# Antibody Fv mutants against YhbY

The target was the ribosome assembly RNA-binding protein YhbY from Betaproteobacteria.

Target sequence: MPLTAAQRKSLKARAHALQPVVLIGGNGLTEAVLKEIDASLKAHELIKVHVAGEDKQTRELLQAEICGQVSAEPVQAIGRMLVIYREKPASGTQGSKASSRRRTPRQTKRSFQGHE

Starting Fv, numbered sequentially along each chain: VH: QVQLVQSGGEVKKPGASVKVSCKASGYSISVYATSWVRQAPGQGLEWMGWILHLRGKTNYEQKFQGRVTMTTDTSTGTAYMELRSLTSDDTAVYYCARLVYVMSGFVYIAIMDVWGQGTTVTVSS VL: DIQLTQSPDSLAVSLGERATINCKSSQSLLNSQSGKNALAWYQQKPGQPPKLLIYWASTRFSGVPDRFSGSGSGTDFTLTISSLQAEDVAVYYCQQAYTLPFTFGGGTKVDIK

In silico complex, binder last:
């Protein structure tokens, strides 16, 4: 689900003071890096990822791939920093297994825009 | 060099199963999703599903649900597609393809940027 | 499921002339935020796997000659080969990436007249 302009602006403001929690180094996008990003999104929802040594075009490709792979939304790309967001599922107090019901015939946008 | 190399062609009898392999080189199959597409003789392309090892997720097209299993072996960099209960309607060339994401603005879609050479499966009595 | 209808089924075009292939979607492929359409075009030469040509309806994939262009929006899309070359003899498929399951058009065979 793409963020609205207002949502993105709010998240950009929140991200300003954040420190990077994940570094993408010379080995690029690896399974270990993606697992670390997924865990960080689970813990924090809004994270900064530092990309060392890549040009702007390569950083944009990395952001697309990361967001698609972990079902996150791009918020910002400034310098070597990628800011991404993924809202946690609502904590189910009971029977809130509705995440599995995301496979019902719901908004078609989810099926085309994200990796599921 | 990113490349997908598939197993050789197979001849099967109705009711049997086939398992097609797709070996990735030049990239990690555990990082990127693998899509499977088939093409019956003289026909168009039909998407069968995909697998993403990272998230332990598969997505199968409805007509194959219950008959198809897609797996990966990360130690060999190989994706597999197994199709069970074969009929003559399953005679086709089976392709694997790498899925990658591309952005425009703040939205992204998946595309199939690299394809294997195809595996011909013939189902005949 | 989104159905894609290609026309014509086949066409023959003289070398150096323009080839035009149409793809019509049963529903809009327009992503409202980006203003871009979730449509791809593939080329399949005889005996070969498909190759990606165009995505986002009009963006050429890396290494694709500039004689290939894509256009259209919403439900109506066009692939144009501005000056047909012998190596362009192939079947061309549109594919929607808007929603799962991914679906393809029926294909358009392009031959030299």
């Amino acid at each position: 689900m793409p963020l609205t302009a207002a949502q993105r602006k709010s998240l950009k403001a929140r991200a300003h003071a954040l420190q990077p929690v994940v570094l993408i180094g010379g080995n690029g996008l690896t399974e270990a890096v993606l697992k670390e990003i997924d865990a960080s999104l689970k813990a924090h929802e809004l994270i900064k990822v530092h990309v060392a040594g890549e040009d702007k075009q390569t950083r944009e490709l990395l952001q697309a791939e990361i967001c698609g792979q972990v079902s996150a939304e791009p918020v910002q790309a400034i310098g070597r920093m990628l800011v991404i967001y993924r809202e946690k599922p609502a904590s189910g107090t009971q029977g809130s297994k509705a995440s599995s019901r995301r496979r019902t015939p719901r908004q078609t946008k989810r099926s085309f825009q994200g990796h599921e | 060099q990113v490349q997908l190399v598939q197993s050789g062609g197979e001849v099967k009898k109705p009711g049997a199963s086939v398992k097609v392999s797709c070996k990735a080189s030049g990239y990690s199959i555990s990082v990127y999703a693998t899509s499977w597409v088939r093409q019956a003789p003289g026909q168009g392309l039909e998407w069968m599903g995909w697998i993403l090892h990272l998230r332990g997720k598969t997505n199968y097209e409805q007509k194959f649900q219950g008959r198809v299993t897609m797996t990966t072996d990360t130690s060999t960099g190989t994706a597999y597609m197994e199709l069970r209960s074969l009929t003559s309607d399953d005679t086709a060339v089976y392709y694997c393809a790498r899925l990658v994401y591309v952005m425009s603005g703040f939205v992204y879609i998946a595309i199939m940027d690299v394809w294997g050479q195809g595996t011909t499966v013939t189902v005949s009595s | 499921d989104i159905q894609l209808t290609q026309s014509p089924d086949s066409l023959a075009v003289s070398l150096g002339e323009r080839a035009t292939i149409n793809c019509k979607s049963s529903q809009s492929l327009l992503n409202s935020q980006s203003g871009k359409n979730a449509l791809a075009w593939y080329q399949q030469k005889p005996g070969q796997p498909p190759k990606l040509l165009i995505y986002w309806a009009s963006t050429r994939f890396s290494g694709v000659p500039d004689r290939f262009s894509g256009s259209g929006s919403g439900t109506d899309f066009t692939l144009t080969i501005s000056s047909l070359q012998a190596e362009d003899v192939a079947v061309y498929y549109c594919q929607q990436a808007y929603t799962l399951p991914f679906t393809f058009g029926g294909g358009t065979k392009v031959d030299i007249k």

All structures and effects described here are computed predictions, and none was tested experimentally.

## CDR-H3 and the neighbouring loops

The first mutant combined heavy Arg55 to Lys, Phe106 to Val and Tyr108 to Gln with light Gln33 to Asp. Predicted call: much weaker binding. Heavy Arg55 had formed a salt bridge with target Asp38, while the heavy rings at 106 and 108 had flanked target Pro74. Losing both rings may have mattered, but the mutant had no reliable placement to inspect. The starting Fv remained the working design.

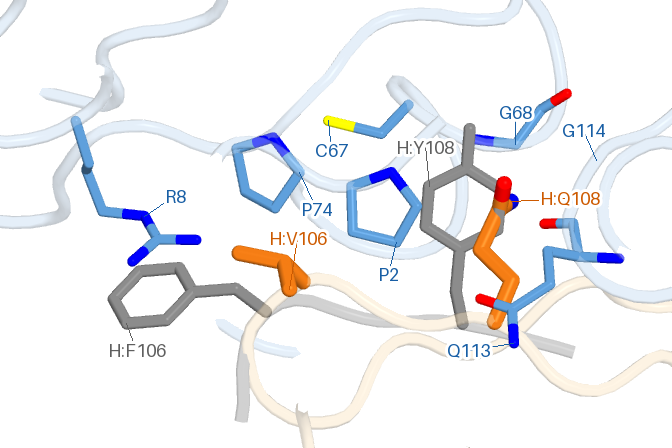
Heavy Tyr108 to Gln and Phe106 to Val, overlaid on the earlier pose near target Arg8, Cys67 and Pro74, with old side chains gray, new ones orange and target residues blue. Here and below, any dashes link polar atoms that lie close in one sampled model; the text follows the consensus of the predictions, so the two can differ.

Heavy Val31 to Ser and Val107 to Ser left the predicted hold on the target far looser. Val31 had rested against target Leu29, Thr30 and Glu31, whereas Val107 had no lasting contact. No dependable pose emerged, though a small polar serine would plausibly cover that patch poorly.

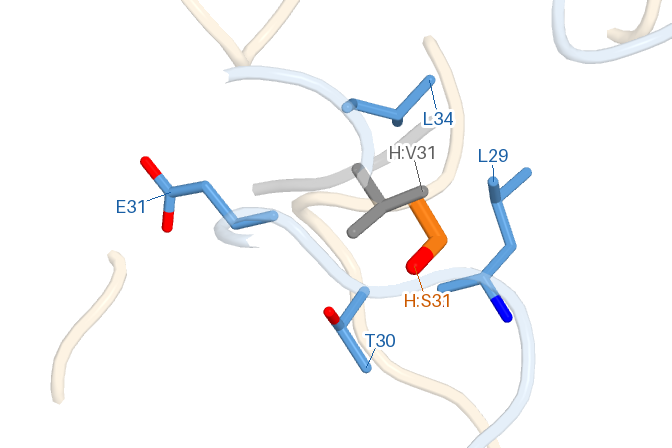
Heavy Val31 to Ser, overlaid on the earlier pose beside target Leu29, Thr30 and Glu31.

After heavy Phe106 to Tyr and Tyr108 to Phe, with light Asn31 to Tyr and Ala97 to Ile, predicted affinity fell sharply. Phenylalanine lacks the hydroxyl with which heavy Tyr108 had bonded to the backbone of target Cys67 and Ala72, and both light mutations added bulk where there had been little contact. The binding mode was uncertain, so the cause stayed open.

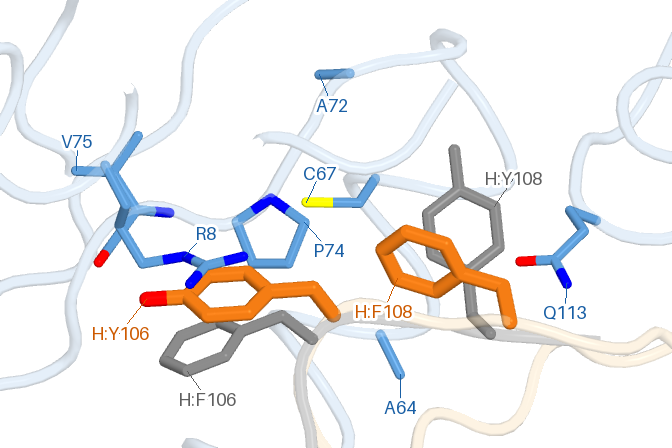
Heavy Tyr108 to Phe and Phe106 to Tyr, overlaid on the earlier pose near target Cys67, Ala72 and Pro74.

A mutant with heavy Phe106 to Ile and light Asn31 to Leu, Gln33 to Leu and Thr99 to Met was predicted to associate far less readily. Of these residues, only heavy Phe106 had made substantial contact, against target Arg8 and Pro74. Its flat ring may have suited them better than a branched chain, but no trustworthy pose was available to check this.

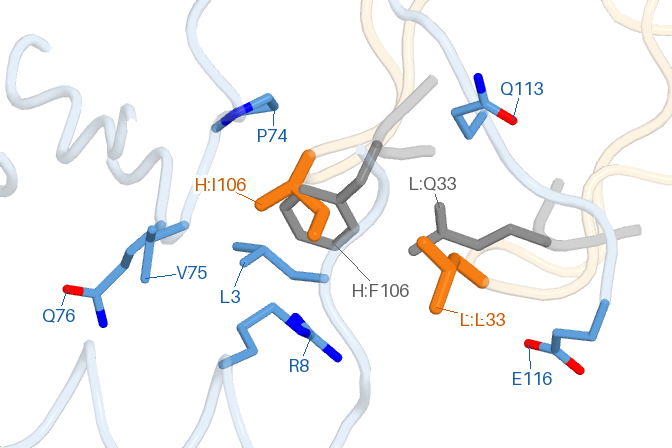
Heavy Phe106 to Ile and light Gln33 to Leu, with target Leu3, Arg8 and Pro74.

## Around target Gln69 and Pro74

Next came heavy Ala33 to Lys and Arg55 to Leu. Predicted call: stronger binding. Ala33 had only grazed target Gln69; lysine lay against it, bonded to it through the main chain and hydrogen-bonded to the backbone of target Gly68. Heavy Leu99 also gained a backbone bond to Gln69, while heavy Val31 lost its own. Heavy Leu55 traded the salt bridge with target Asp38 for packing, and removed a positive charge near target Arg86. Either mutation could have helped, and this became the working design.

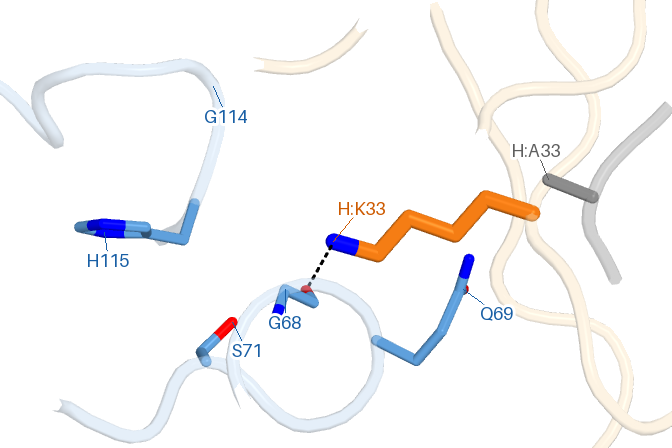
Heavy Ala33 to Lys, with target Gly68, Gln69 and Ser71.

Heavy Phe106 to Tyr and Tyr108 to Leu left the predicted hold about as it was. Tyr106 kept the same contacts with target Arg8 and Pro74 through Gln76. Leu108 gave up tyrosine's hydrogen bonds but packed against target Ala64, Cys67 and Pro74, suggesting that nonpolar contact could suffice there. The pair was not adopted.

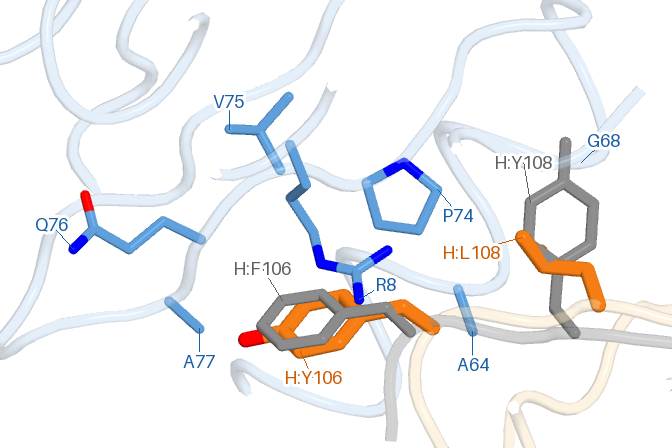
Heavy Tyr108 to Leu and Phe106 to Tyr, with target Arg8, Ala64 and Pro74.

With heavy Tyr32 to Arg and light Gln33 to Glu, predicted affinity was essentially maintained. The new residues formed salt bridges with target Glu65 and Arg8, respectively. However, light Gln33's bond to the target Leu3 backbone disappeared, as did heavy Lys33's contacts with target Gln69. Gains and losses may have cancelled, and the working design stood.

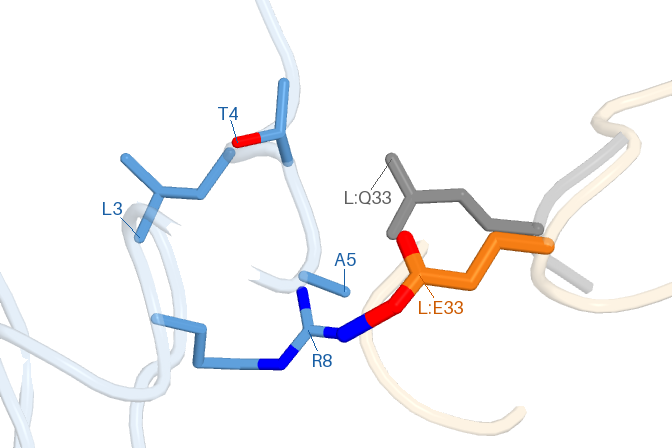
Light Gln33 to Glu, with target Leu3, Thr4, Ala5 and Arg8.

The mutant carrying heavy Val31 to Leu, Phe106 to Tyr and Tyr108 to Leu, plus light Phe102 to Trp, was predicted to associate more readily. Heavy Leu31 extended its packing from target Leu29 and Thr30 to Glu31, while light Trp102 only brushed target Gly114, where phenylalanine had packed. The mutations at heavy 106 and 108 repeated their earlier contacts and had been neutral as a pair. That pointed to the other mutations, with Leu31 the likelier contributor. All four entered the working design.

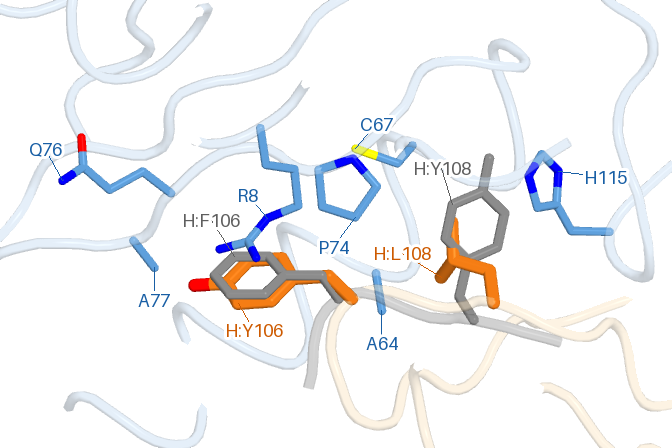
Heavy Tyr108 to Leu and Phe106 to Tyr, with target Arg8, Cys67 and Pro74.

Heavy Tyr32 to Trp and Lys33 to Phe followed. Predicted call: weaker binding. Trp32 still met target Glu65 but lost Gln69. Phe33 packed on Gln69, yet its ring could not replace lysine's hydrogen bonds to the backbone of target Gly68 and His115. The pose shifted, and new contacts elsewhere apparently did not compensate.

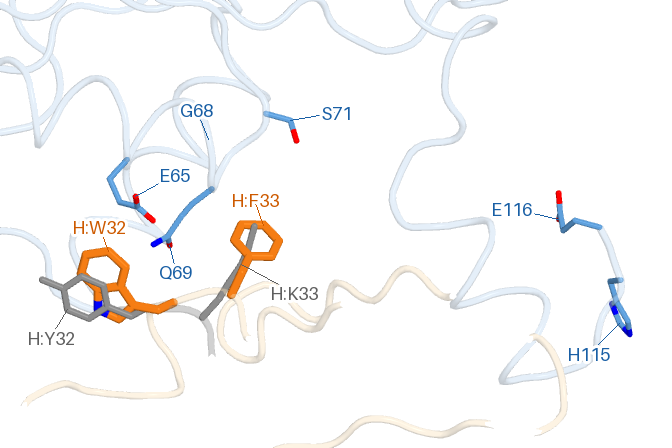
Heavy Lys33 to Phe and Tyr32 to Trp, with target Glu65, Gly68 and Gln69.

## The heavy-chain contact surface

Heavy Leu31 to Ala, Lys33 to Arg, Leu54 to Phe and Leu108 to Arg made the predicted hold much looser. Arg33 and Arg108 formed salt bridges with target Glu116 and Glu73, and Phe54 spread further along the target helix bearing Leu34. But Ala31 scarcely reached target Leu29, and Arg108 abandoned target Ala64 and Pro74. Lost nonpolar packing may have outweighed the added contacts.

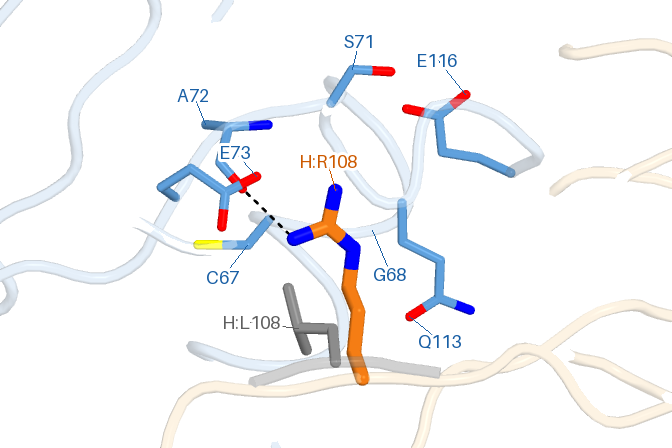
Heavy Leu108 to Arg, with target Cys67, Ala72 and Glu73.

Following heavy Leu54 to Ile and Leu108 to Tyr, with light Ala97 to Met and Leu100 to Ala, predicted affinity decreased. Heavy Ile54 kept leucine's partners, and Tyr108 recovered its bonds to the target Cys67 and Ala72 backbone. The light positions lost only marginal contacts, though heavy Tyr32, Tyr106 and Val107 each lost some packing. No single change clearly explained the decline.

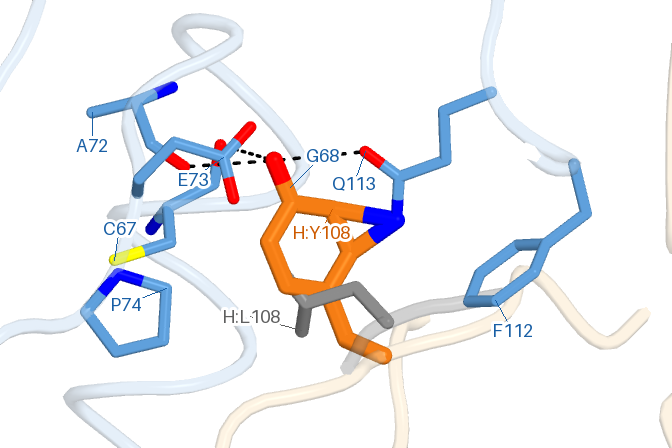
Heavy Leu108 to Tyr, with target Cys67, Ala72 and Pro74.

A mutant with heavy Leu31 to Tyr, Leu99 to Val and Leu108 to Met, plus light Tyr98 to Thr, was predicted to associate much less readily. The heavy leucines had engaged the target around Leu29, Gln69 and Pro74, respectively, while light Tyr98 had been peripheral. Disturbing those sites together may have been too much, but the pose was too uncertain to tell.

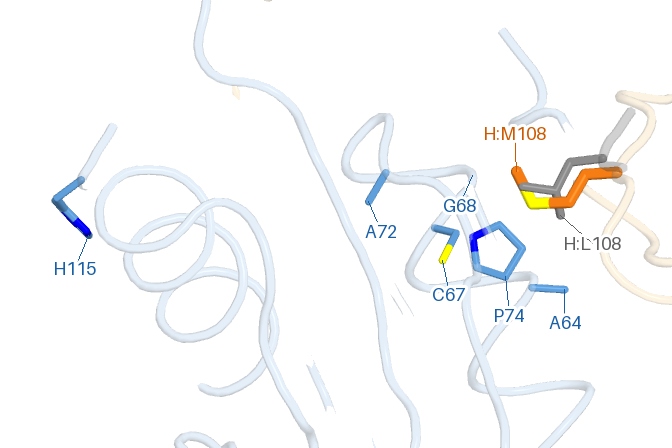
Heavy Leu108 to Met, with target Ala64, Cys67 and Pro74.

Heavy Tyr101 to Ser was then paired with heavy Met103 to Tyr. Predicted call: greatly reduced binding. Tyr101 had covered target Gly68 and Gln69, and Met103 had touched target Pro74. Serine probably left the helix surface uncovered, or the new ring crowded the site; no credible placement was found.

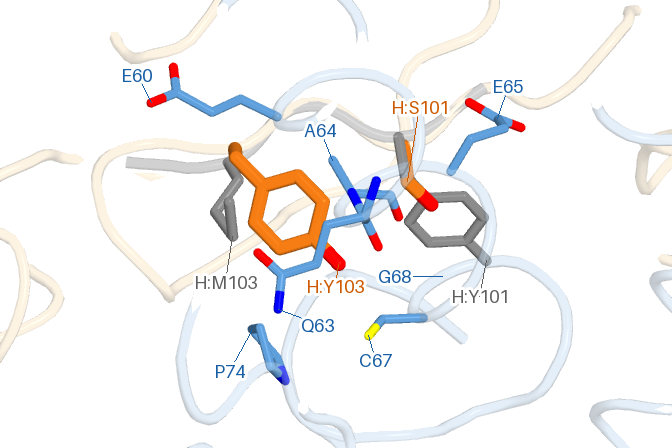
Heavy Tyr101 to Ser and Met103 to Tyr, overlaid on the earlier pose near target Ala64, Gly68 and Pro74.

## CDR-H2 and the helix bearing target Lys35

Heavy Leu54 to Gly and light Ala97 to Val tightened the predicted hold. Glycine gave up most of leucine's contact with target Glu31, Leu34 and Lys35, and light Val97 had no steady partner. Meanwhile, heavy Leu55 gained packing on target Lys35, and heavy Met103 on target Ala64. A smaller, more flexible residue may have let the loop settle, although neither mutation was tried alone. This became the working design.

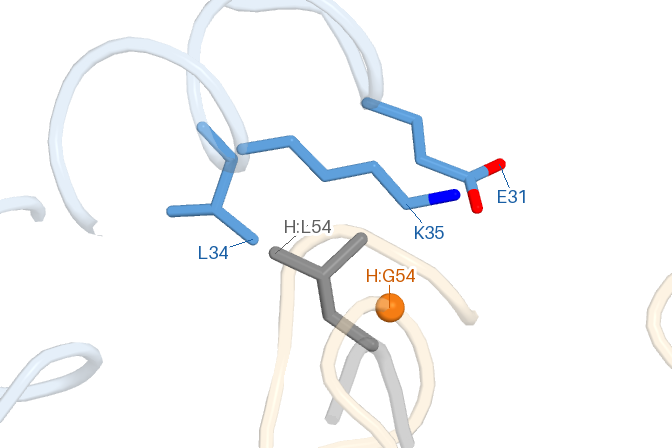
Heavy Leu54 to Gly, with target Glu31, Leu34 and Lys35.

After heavy Leu55 to Arg and Leu108 to Ser, predicted affinity dropped steeply. Leu55 had lain against target Lys35 and Asp38, and Leu108 against target Ala64, Cys67 and Pro74. Arginine may have been repelled by nearby positive charge, and serine offered little nonpolar surface, but no convincing pose supported either explanation.

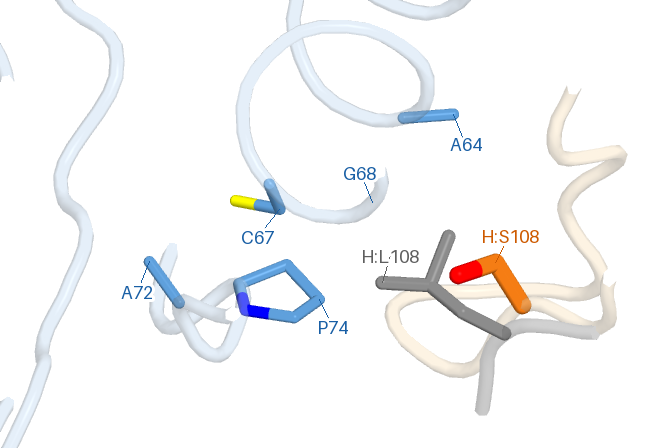
Heavy Leu108 to Ser, overlaid on the earlier pose near target Ala64, Cys67 and Pro74.

## The interface as a whole

The best design was the mutant that introduced heavy Gly54 and light Val97. It also carried heavy Leu31, Lys33, Leu55, Tyr106 and Leu108, and light Trp102. Its interface was modelled with confidence, and its predicted binding was far better than that of the starting Fv.

Final sequence: VH: QVQLVQSGGEVKKPGASVKVSCKASGYSISLYKTSWVRQAPGQGLEWMGWILHGLGKTNYEQKFQGRVTMTTDTSTGTAYMELRSLTSDDTAVYYCARLVYVMSGYVLIAIMDVWGQGTTVTVSS VL: DIQLTQSPDSLAVSLGERATINCKSSQSLLNSQSGKNALAWYQQKPGQPPKLLIYWASTRFSGVPDRFSGSGSGTDFTLTISSLQAEDVAVYYCQQVYTLPWTFGGGTKVDIK

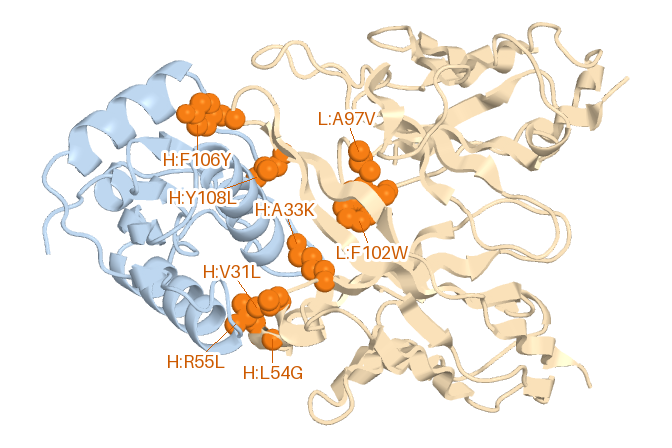
The whole final complex, with the target pale blue, the binder pale orange and side chains that differ from the start as orange spheres.

The predictions favored a mainly heavy-chain interface centred on target Gly68 and Gln69, with a long hydrogen-bond donor, lysine, at heavy 33, tyrosines at heavy 32 and 101, and a backbone bond from heavy Leu99. Around target Pro74, they favored a phenylalanine or tyrosine ring at heavy 106, with Met103 and Leu108 providing nonpolar cover. At the edges, they favored heavy Leu31 against target Leu29 and Thr30, and heavy Gly54 beside a Leu55 that packed on target Lys35 and Asp38. Heavy Ser30 bonded to target Glu31, and light Gln33 to the target's N-terminal backbone.

Since mutations always came in groups, the warnings are tentative. The predictions disfavored mutants with small residues at heavy 31 or 101, no ring at heavy 106, or glutamine, serine or arginine at heavy 108. They also gave no reason to trade close packing for extra salt bridges.